User: The target is an ArsR family transcriptional regulator from bacteria.

Target sequence: MKTISEQFKALGDETRLRIMALLLDGTEYCVCDLMAALDMPQSTVSRHLAYLKHSGWLRDRRQNRWIYYQLRADQASALQRDILVALAATLPEIDTARRDRKQMDSHLAHKAADACDSSA

Starting nanobody, numbered sequentially along the chain: EVQLVESGGGVVQPGGSLRLSCAASGSTFKIYPAYWYRQAAGIERELIATIVGPDITKYVDSVKGRFTISRDNSENTMYLQMNSLRAEDTGLYYCAALIYARGRFDTYWGQGTLVTVSS

A model of the two together, with the target as the first chain:
Amino acid sequence: MKTISEQFKALGDETRLRIMALLLDGTEYCVCDLMAALDMPQSTVSRHLAYLKHSGWLRDRRQNRWIYYQLRADQASALQRDILVALAATLPEIDTARRDRKQMDSHLAHKAADACDSSA
Amino acid sequence: EVQLVESGGGVVQPGGSLRLSCAASGSTFKIYPAYWYRQAAGIERELIATIVGPDITKYVDSVKGRFTISRDNSENTMYLQMNSLRAEDTGLYYCAALIYARGRFDTYWGQGTLVTVSS
């Protein structure tokens, strides 16, 4: 029961739901991509990503000096899969998520190379 | 404009297999959750398979272990592999997807492809 409670608590936050909405396309994003899409500082985004990872919603992968995040599909429980399907049907159409997606598109269109290589 | 087009339906004997395809075409787009539905005569359309991203899948109990939803490497074509087909699998099969294109999310539907399982 406690593990399920922590999984739901992790989704009970507007910023974390916005992160989930962006990741529901199945794409890996680095912290800089998510910062640009959400228009939030690194410290805020990283804290929320760590929370989602710790709660079992995301996994990360390190490549060179960057960390990429994606949905943790390979170890998702039946309950988690049902929740992800429901979120995927609902969140992308919400105005906030549409705006975040537009900002992601703009960021990716101006991003040099395929790596998470911001000049900062 | 984005379009979904199903193919691969046909007549097959019980125990046989079919592979349905759902091809998305159009300008730049991204497919989010994708679905297969089926509709038998006199019954409401039933969601039978869902895929989110490359590998999060869910199935209705009546098709688990027999049907497999997947997507190709480009993510522009979705498939439904149907094995061990039964007479009750007969129906019109639709693909659907939530698609991001030109700054918008919209749900798109194919026109359906008919599957008939009979002796």

Model: All structures and outcomes here come from computed predictions of the interface, not from measurements.

User: What does Pro54Asn in the nanobody's CDR2 do?

Model: The modelled interface improves. The starting design has no reliable placement, whereas this variant docks with Asn54 grazing the target's loop residue Gly26. Removing proline may relax CDR2. This becomes the template, the best design so far, on which the next change is made.

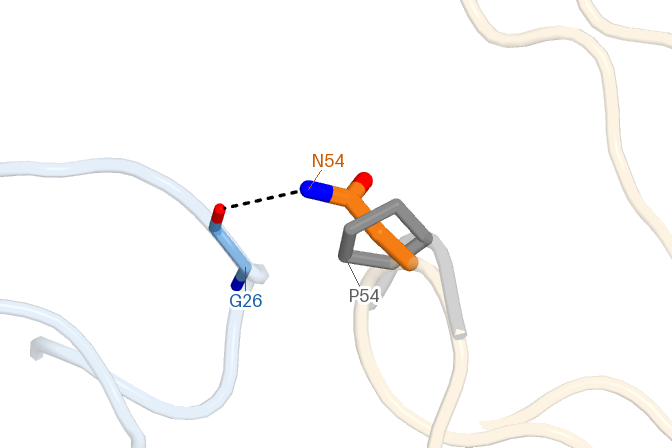
Pro54Asn near target Gly26, with the old side chain gray, the new one orange and target residues blue. Dashes in these pictures mark polar contacts in a single prediction; the text follows the consensus of the predictions, so the two can differ.

User: And Tyr100Asn in CDR3?

Model: Predicted binding is weaker. Tyr100 rests against the target's helical Arg101 and Asp105 and hydrogen-bonds to the latter. With the smaller asparagine, docking becomes uncertain, so tyrosine stays.

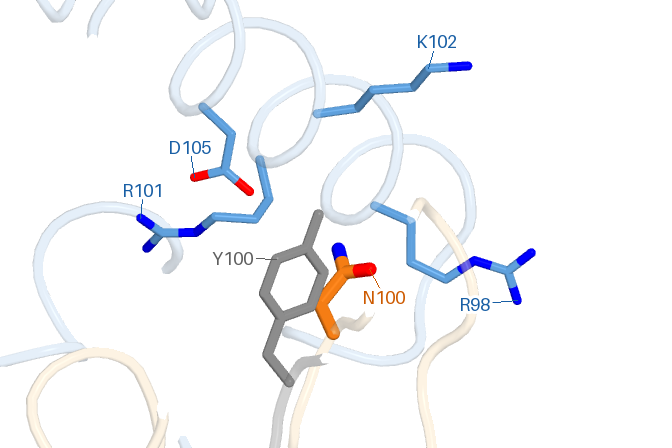
Tyr100Asn beside target Arg101 and Asp105.

User: What about Asn54Ile, Lys58Asn and Tyr100Lys together?

Model: The calculation strongly disfavors them. They remove Asn54's light touch on target Gly26, Lys58's salt bridge to target Asp82, and the Tyr100 ring. No dependable pose remains, and no single change can be blamed.

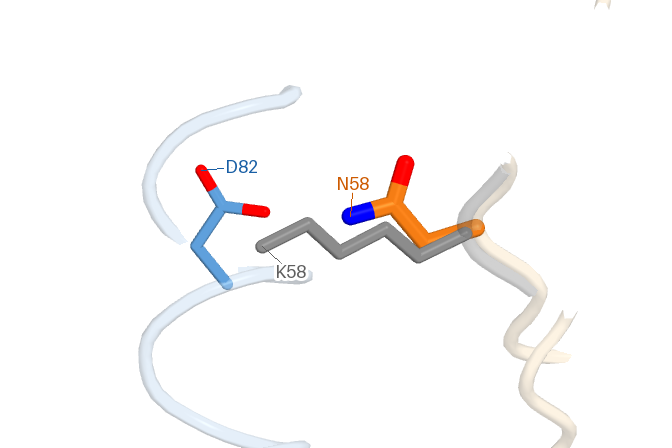
Lys58Asn near target Asp82, overlaid on the template's pose.

User: Lys58Pro alone?

Model: It is predicted to diminish binding greatly, leaving the placement unresolved. Proline cannot replace lysine's charge pairing with target Asp82, and it may also distort the binder's backbone.

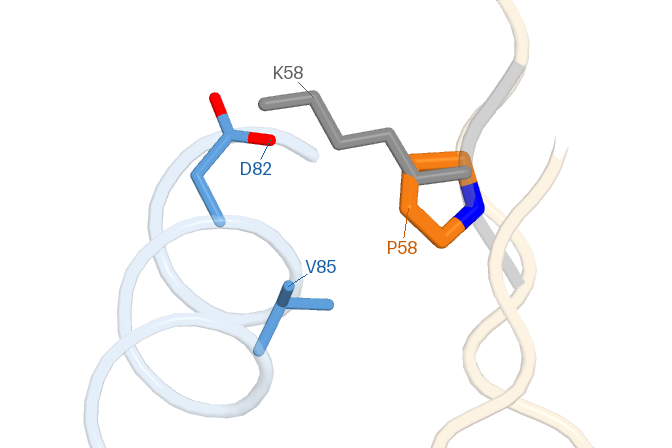
Lys58Pro near target Asp82 and Val85, overlaid on the template's pose.

User: How does Gly53Lys in CDR2 fare?

Model: The modelled interface deteriorates sharply. Gly53 just brushes target Leu24 and Gly26, and the lysine variant finds no convincing fit. A long, positive side chain probably suits this spot poorly.

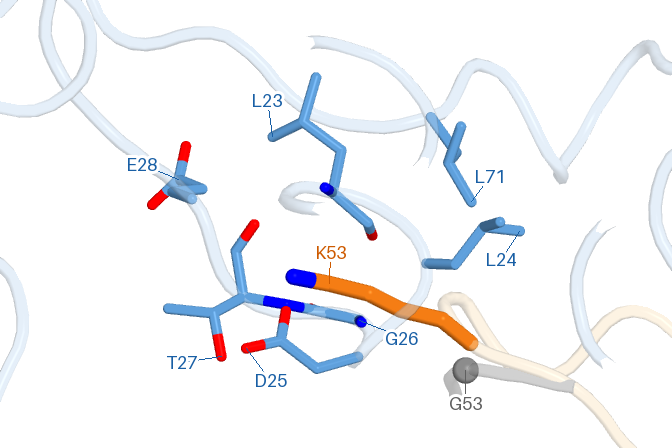
Gly53Lys near target Leu24 and Gly26, overlaid on the template's pose.

User: What happens with Lys30Arg in CDR1?

Model: It is predicted to boost binding and joins the template. Lysine forms a salt bridge with target Asp25. Arginine bridges both Asp25 and Asp105, probably helped by its broad charged tip, and lies against target Arg101 despite their like charges. Elsewhere, binder Phe105 gains contact with target Glu93, while binder Leu98 loses target Pro92.

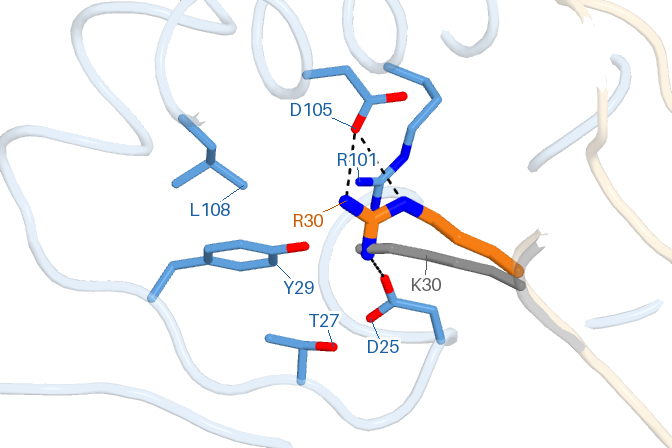
Lys30Arg among target Asp25, Arg101 and Asp105.

User: And Leu98Asn in CDR3?

Model: The calculation favors it, so it is kept. Leucine only skims target Ala88, Ala89 and Glu93, and asparagine only Ala89. The benefit may come from other binder residues: Pro33 and Phe105 settle onto target Ala89, and the Gly103 backbone hydrogen-bonds to target Arg98, although Phe105 loses contact with that arginine.

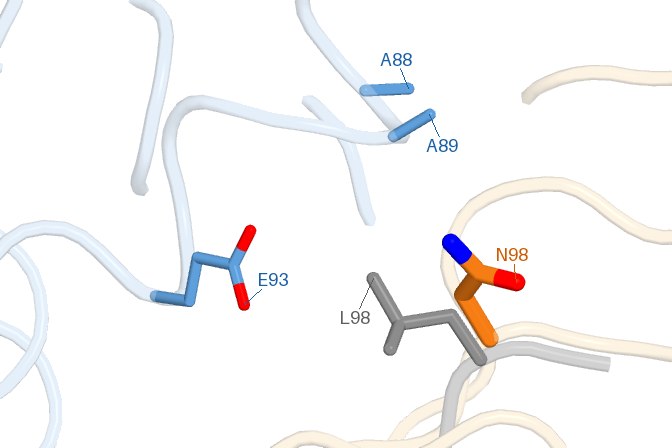
Leu98Asn near target Ala88, Ala89 and Glu93.

User: What of Tyr32Asp in CDR1 with Thr57Tyr in CDR2?

Model: Predicted binding is far weaker, with no trustworthy pose. Tyr32 nestles against target Leu24, Asp25 and Pro92 and hydrogen-bonds to Arg101, while Thr57 hardly reaches target Arg81. Trading the ring for a negative charge beside Asp25 is a plausible cause, but this trial does not separate the changes.

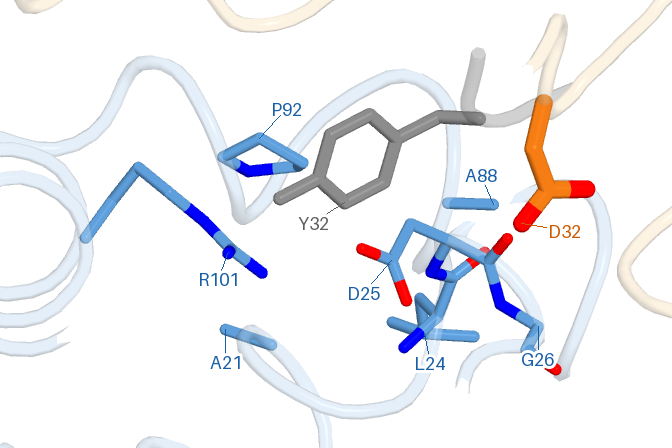
Tyr32Asp near target Leu24, Asp25 and Pro92, overlaid on the template's pose.

User: Pro33Tyr in CDR1 with Phe105Tyr in CDR3?

Model: The pair is disfavored by the calculation. Tyr33 meets target Ala88 and Ala89 as proline does. Tyr105 retains target Pro92 and Glu93 but loses Ala89, and binder Asn54 gains a hydrogen bond to the target's Gly26 backbone. These small shifts do not clearly explain the result.

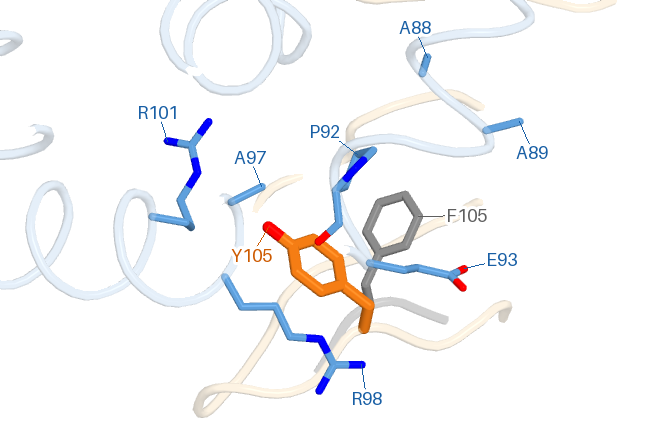
Phe105Tyr beside target Ala89, Pro92 and Glu93.

User: How about Pro33Ala, Gly53Ser and Asp55Gln?

Model: The modelled interface improves, and all three enter the template. Ala33 gives up proline's contacts with target Ala88 and Ala89, Ser53 adds a hydrogen bond to the target's Gly26 backbone, and Gln55 touches target Ala73 as aspartate does. Binder Ile56 and Lys58 lose packing against target Leu71 and Asp82, respectively. This trial alone cannot assign the credit.

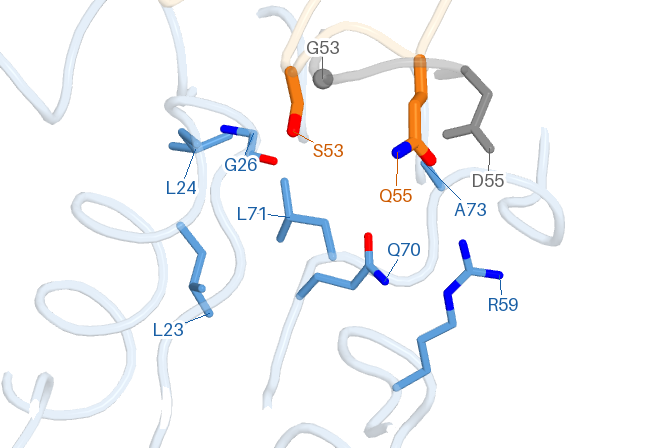
Asp55Gln and Gly53Ser near target Gly26, Arg59 and Ala73.

User: What do Arg30Tyr and Tyr100Arg do together?

Model: They are predicted to diminish binding greatly. Tyr30 contacts target Asp25 and hydrogen-bonds to Asp105, but both salt bridges vanish. Arg100 only grazes target Arg98 and Arg101, where tyrosine sits against Arg101. Either loss could matter.

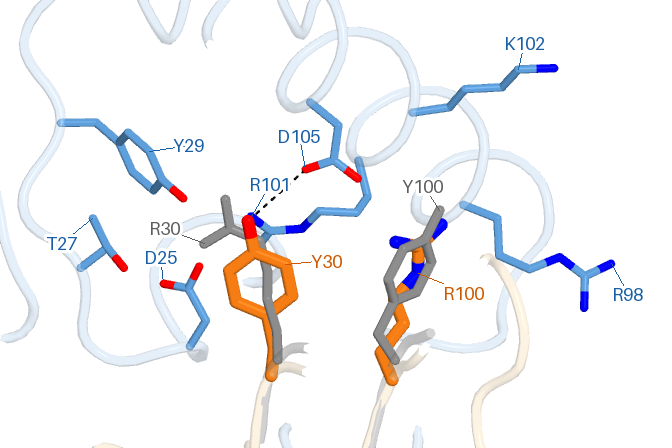
Arg30Tyr and Tyr100Arg near target Asp25, Arg101 and Asp105.

User: And Tyr32Gln?

Model: The modelled interface deteriorates markedly. Glutamine touches target Ala88 and hydrogen-bonds to its backbone, abandoning tyrosine's contacts with Leu24, Asp25, Pro92 and Arg101. Binder Arg30 also loses its packing against target Arg101, and binder Gly103 its bond to Arg98. The ring seems to organize this patch.

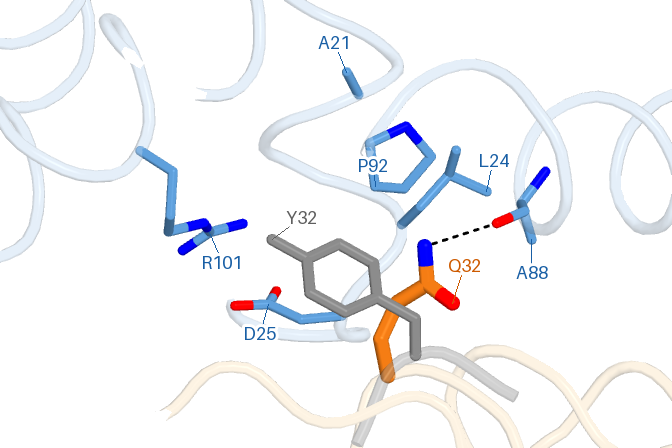
Tyr32Gln among target Leu24, Ala88, Pro92 and Arg101.

User: What about Tyr100Arg by itself?

Model: Predicted binding is much weaker. Tyrosine's contact with target Arg101 disappears, and arginine finds no lasting partner. Charge repulsion may contribute, but neutral asparagine is also disfavored here, suggesting that the ring itself matters.

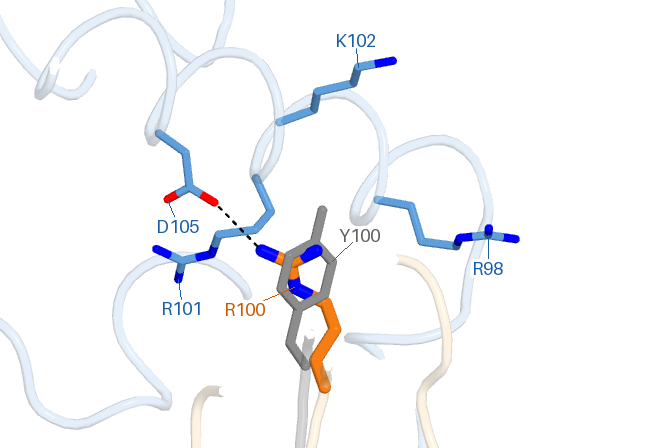
Tyr100Arg near target Arg98, Arg101 and Lys102.

User: Gly103Glu in CDR3?

Model: Predicted binding is essentially unchanged. Glutamate keeps the backbone hydrogen bond to target Arg98 and adds a salt bridge to Lys102. The cost of shedding water may offset that pairing. The template keeps glycine.

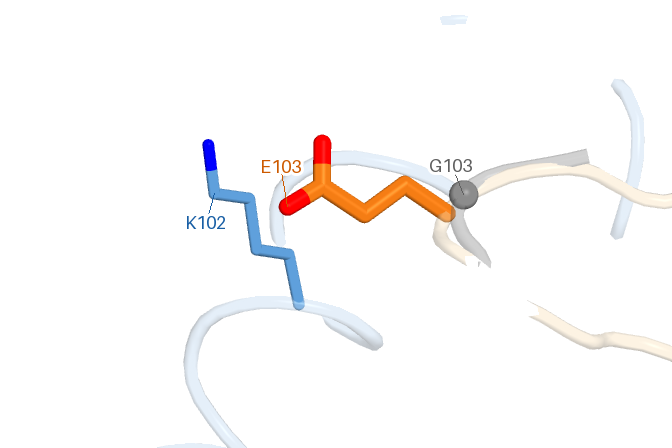
Gly103Glu beside target Lys102.

User: How does Ser53Asp compare?

Model: The calculation is about neutral, so serine stays. Aspartate exchanges the hydrogen bond to the target's Gly26 backbone for packing against Gly26, Leu71 and Ala73, apparently an even trade.

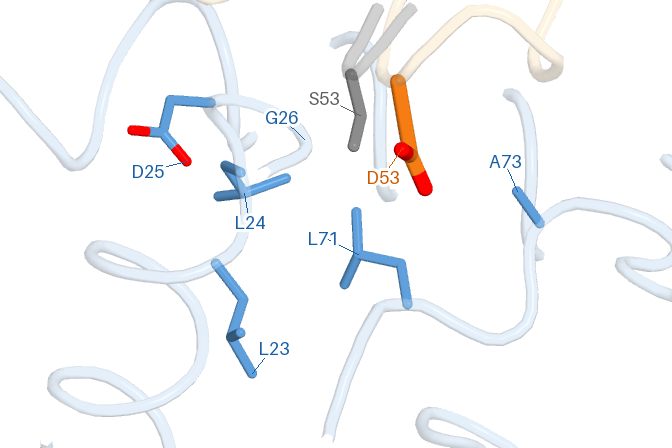
Ser53Asp near target Gly26, Leu71 and Ala73.

User: And Phe105Thr?

Model: It is heavily disfavored by the calculation. Threonine still meets target Pro92 and Glu93 and even hydrogen-bonds to the Pro92 backbone, but binder Gly103 loses its bond to target Arg98. The large ring probably covers this helical surface better and supports CDR3.

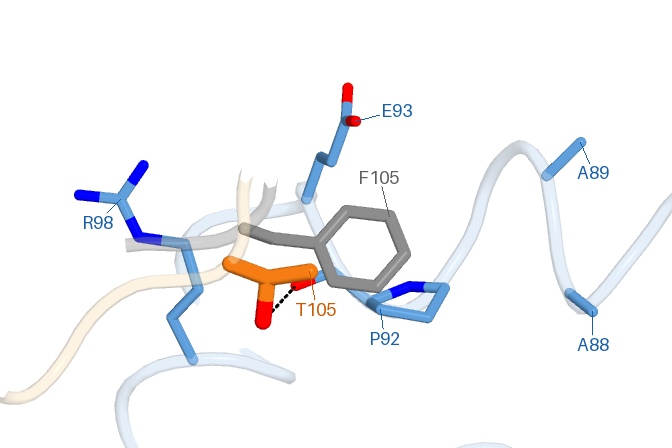
Phe105Thr near target Pro92, Glu93 and Arg98.

User: What about Ser53Gly with Gln55Asp?

Model: Predicted binding is stronger, and both reversions are kept. Glycine gives up serine's hydrogen bond and lightly touches target Leu24, Asp25 and Gly26. Asp55 retains target Ala73 and adds a salt bridge to Arg59. Binder Ile56 regains target Leu71, Arg30 leans on target Asp25, and the Thr57 backbone hydrogen-bonds to target Arg81. Charge pairing and a closer loop fit may both help.

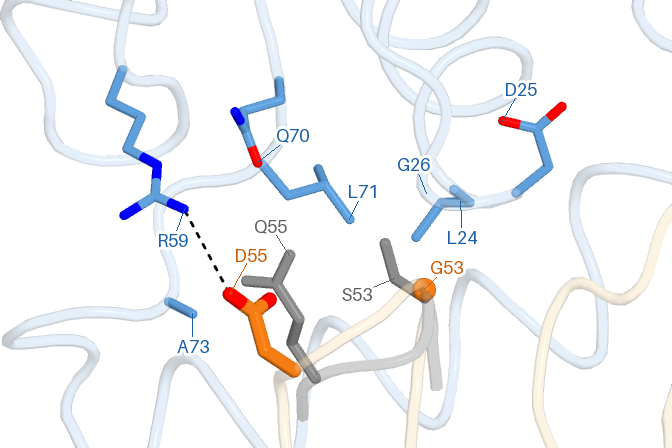
Gln55Asp and Ser53Gly near target Gly26, Arg59 and Ala73.

User: Which design ranks best overall?

Model: The template from that last trial: EVQLVESGGGVVQPGGSLRLSCAASGSTFRIYAAYWYRQAAGIERELIATIVGNDITKYVDSVKGRFTISRDNSENTMYLQMNSLRAEDTGLYYCAANIYARGRFDTYWGQGTLVTVSS

It carries Lys30Arg, Pro33Ala, Pro54Asn and Leu98Asn, and has a confidently modelled interface with far stronger predicted binding than the start. Only Pro33Ala separates it from the template after Leu98Asn, so that change appears helpful in itself, though its contacts do not show why.

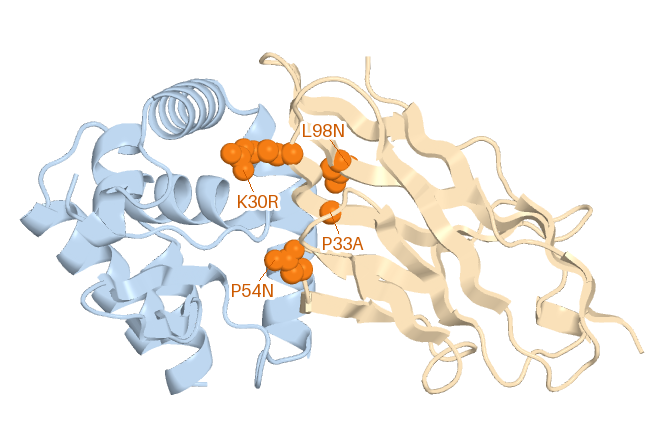
The final complex, with the target pale blue, the binder pale orange and side chains that differ from the start as orange spheres.

User: What does this target want from a binder?

Model: The predictions favor aromatic rings against the target's helices: Tyr32 on Leu24, Asp25 and Pro92, Tyr100 on Arg101, and Phe105 on Ala89, Pro92 and Glu93. They also favor matched charges, with binder Arg30 facing Asp25 and Asp105, Lys58 facing Asp82, and probably Asp55 facing Arg59.

In the favored CDR2, Thr50 and Val52 cover target Val85, Ile56 supplies hydrophobic contact with target Leu71 and Leu84, and Asn54 bonds to the target's Gly26 backbone. Compact residues suit binder positions 33, 53 and 98.

The predictions disfavor lysine at binder position 53, proline at 54 or 58, and replacing the three rings with nonaromatic polar or charged side chains. An extra hydrogen bond or salt bridge does not by itself ensure stronger predicted binding.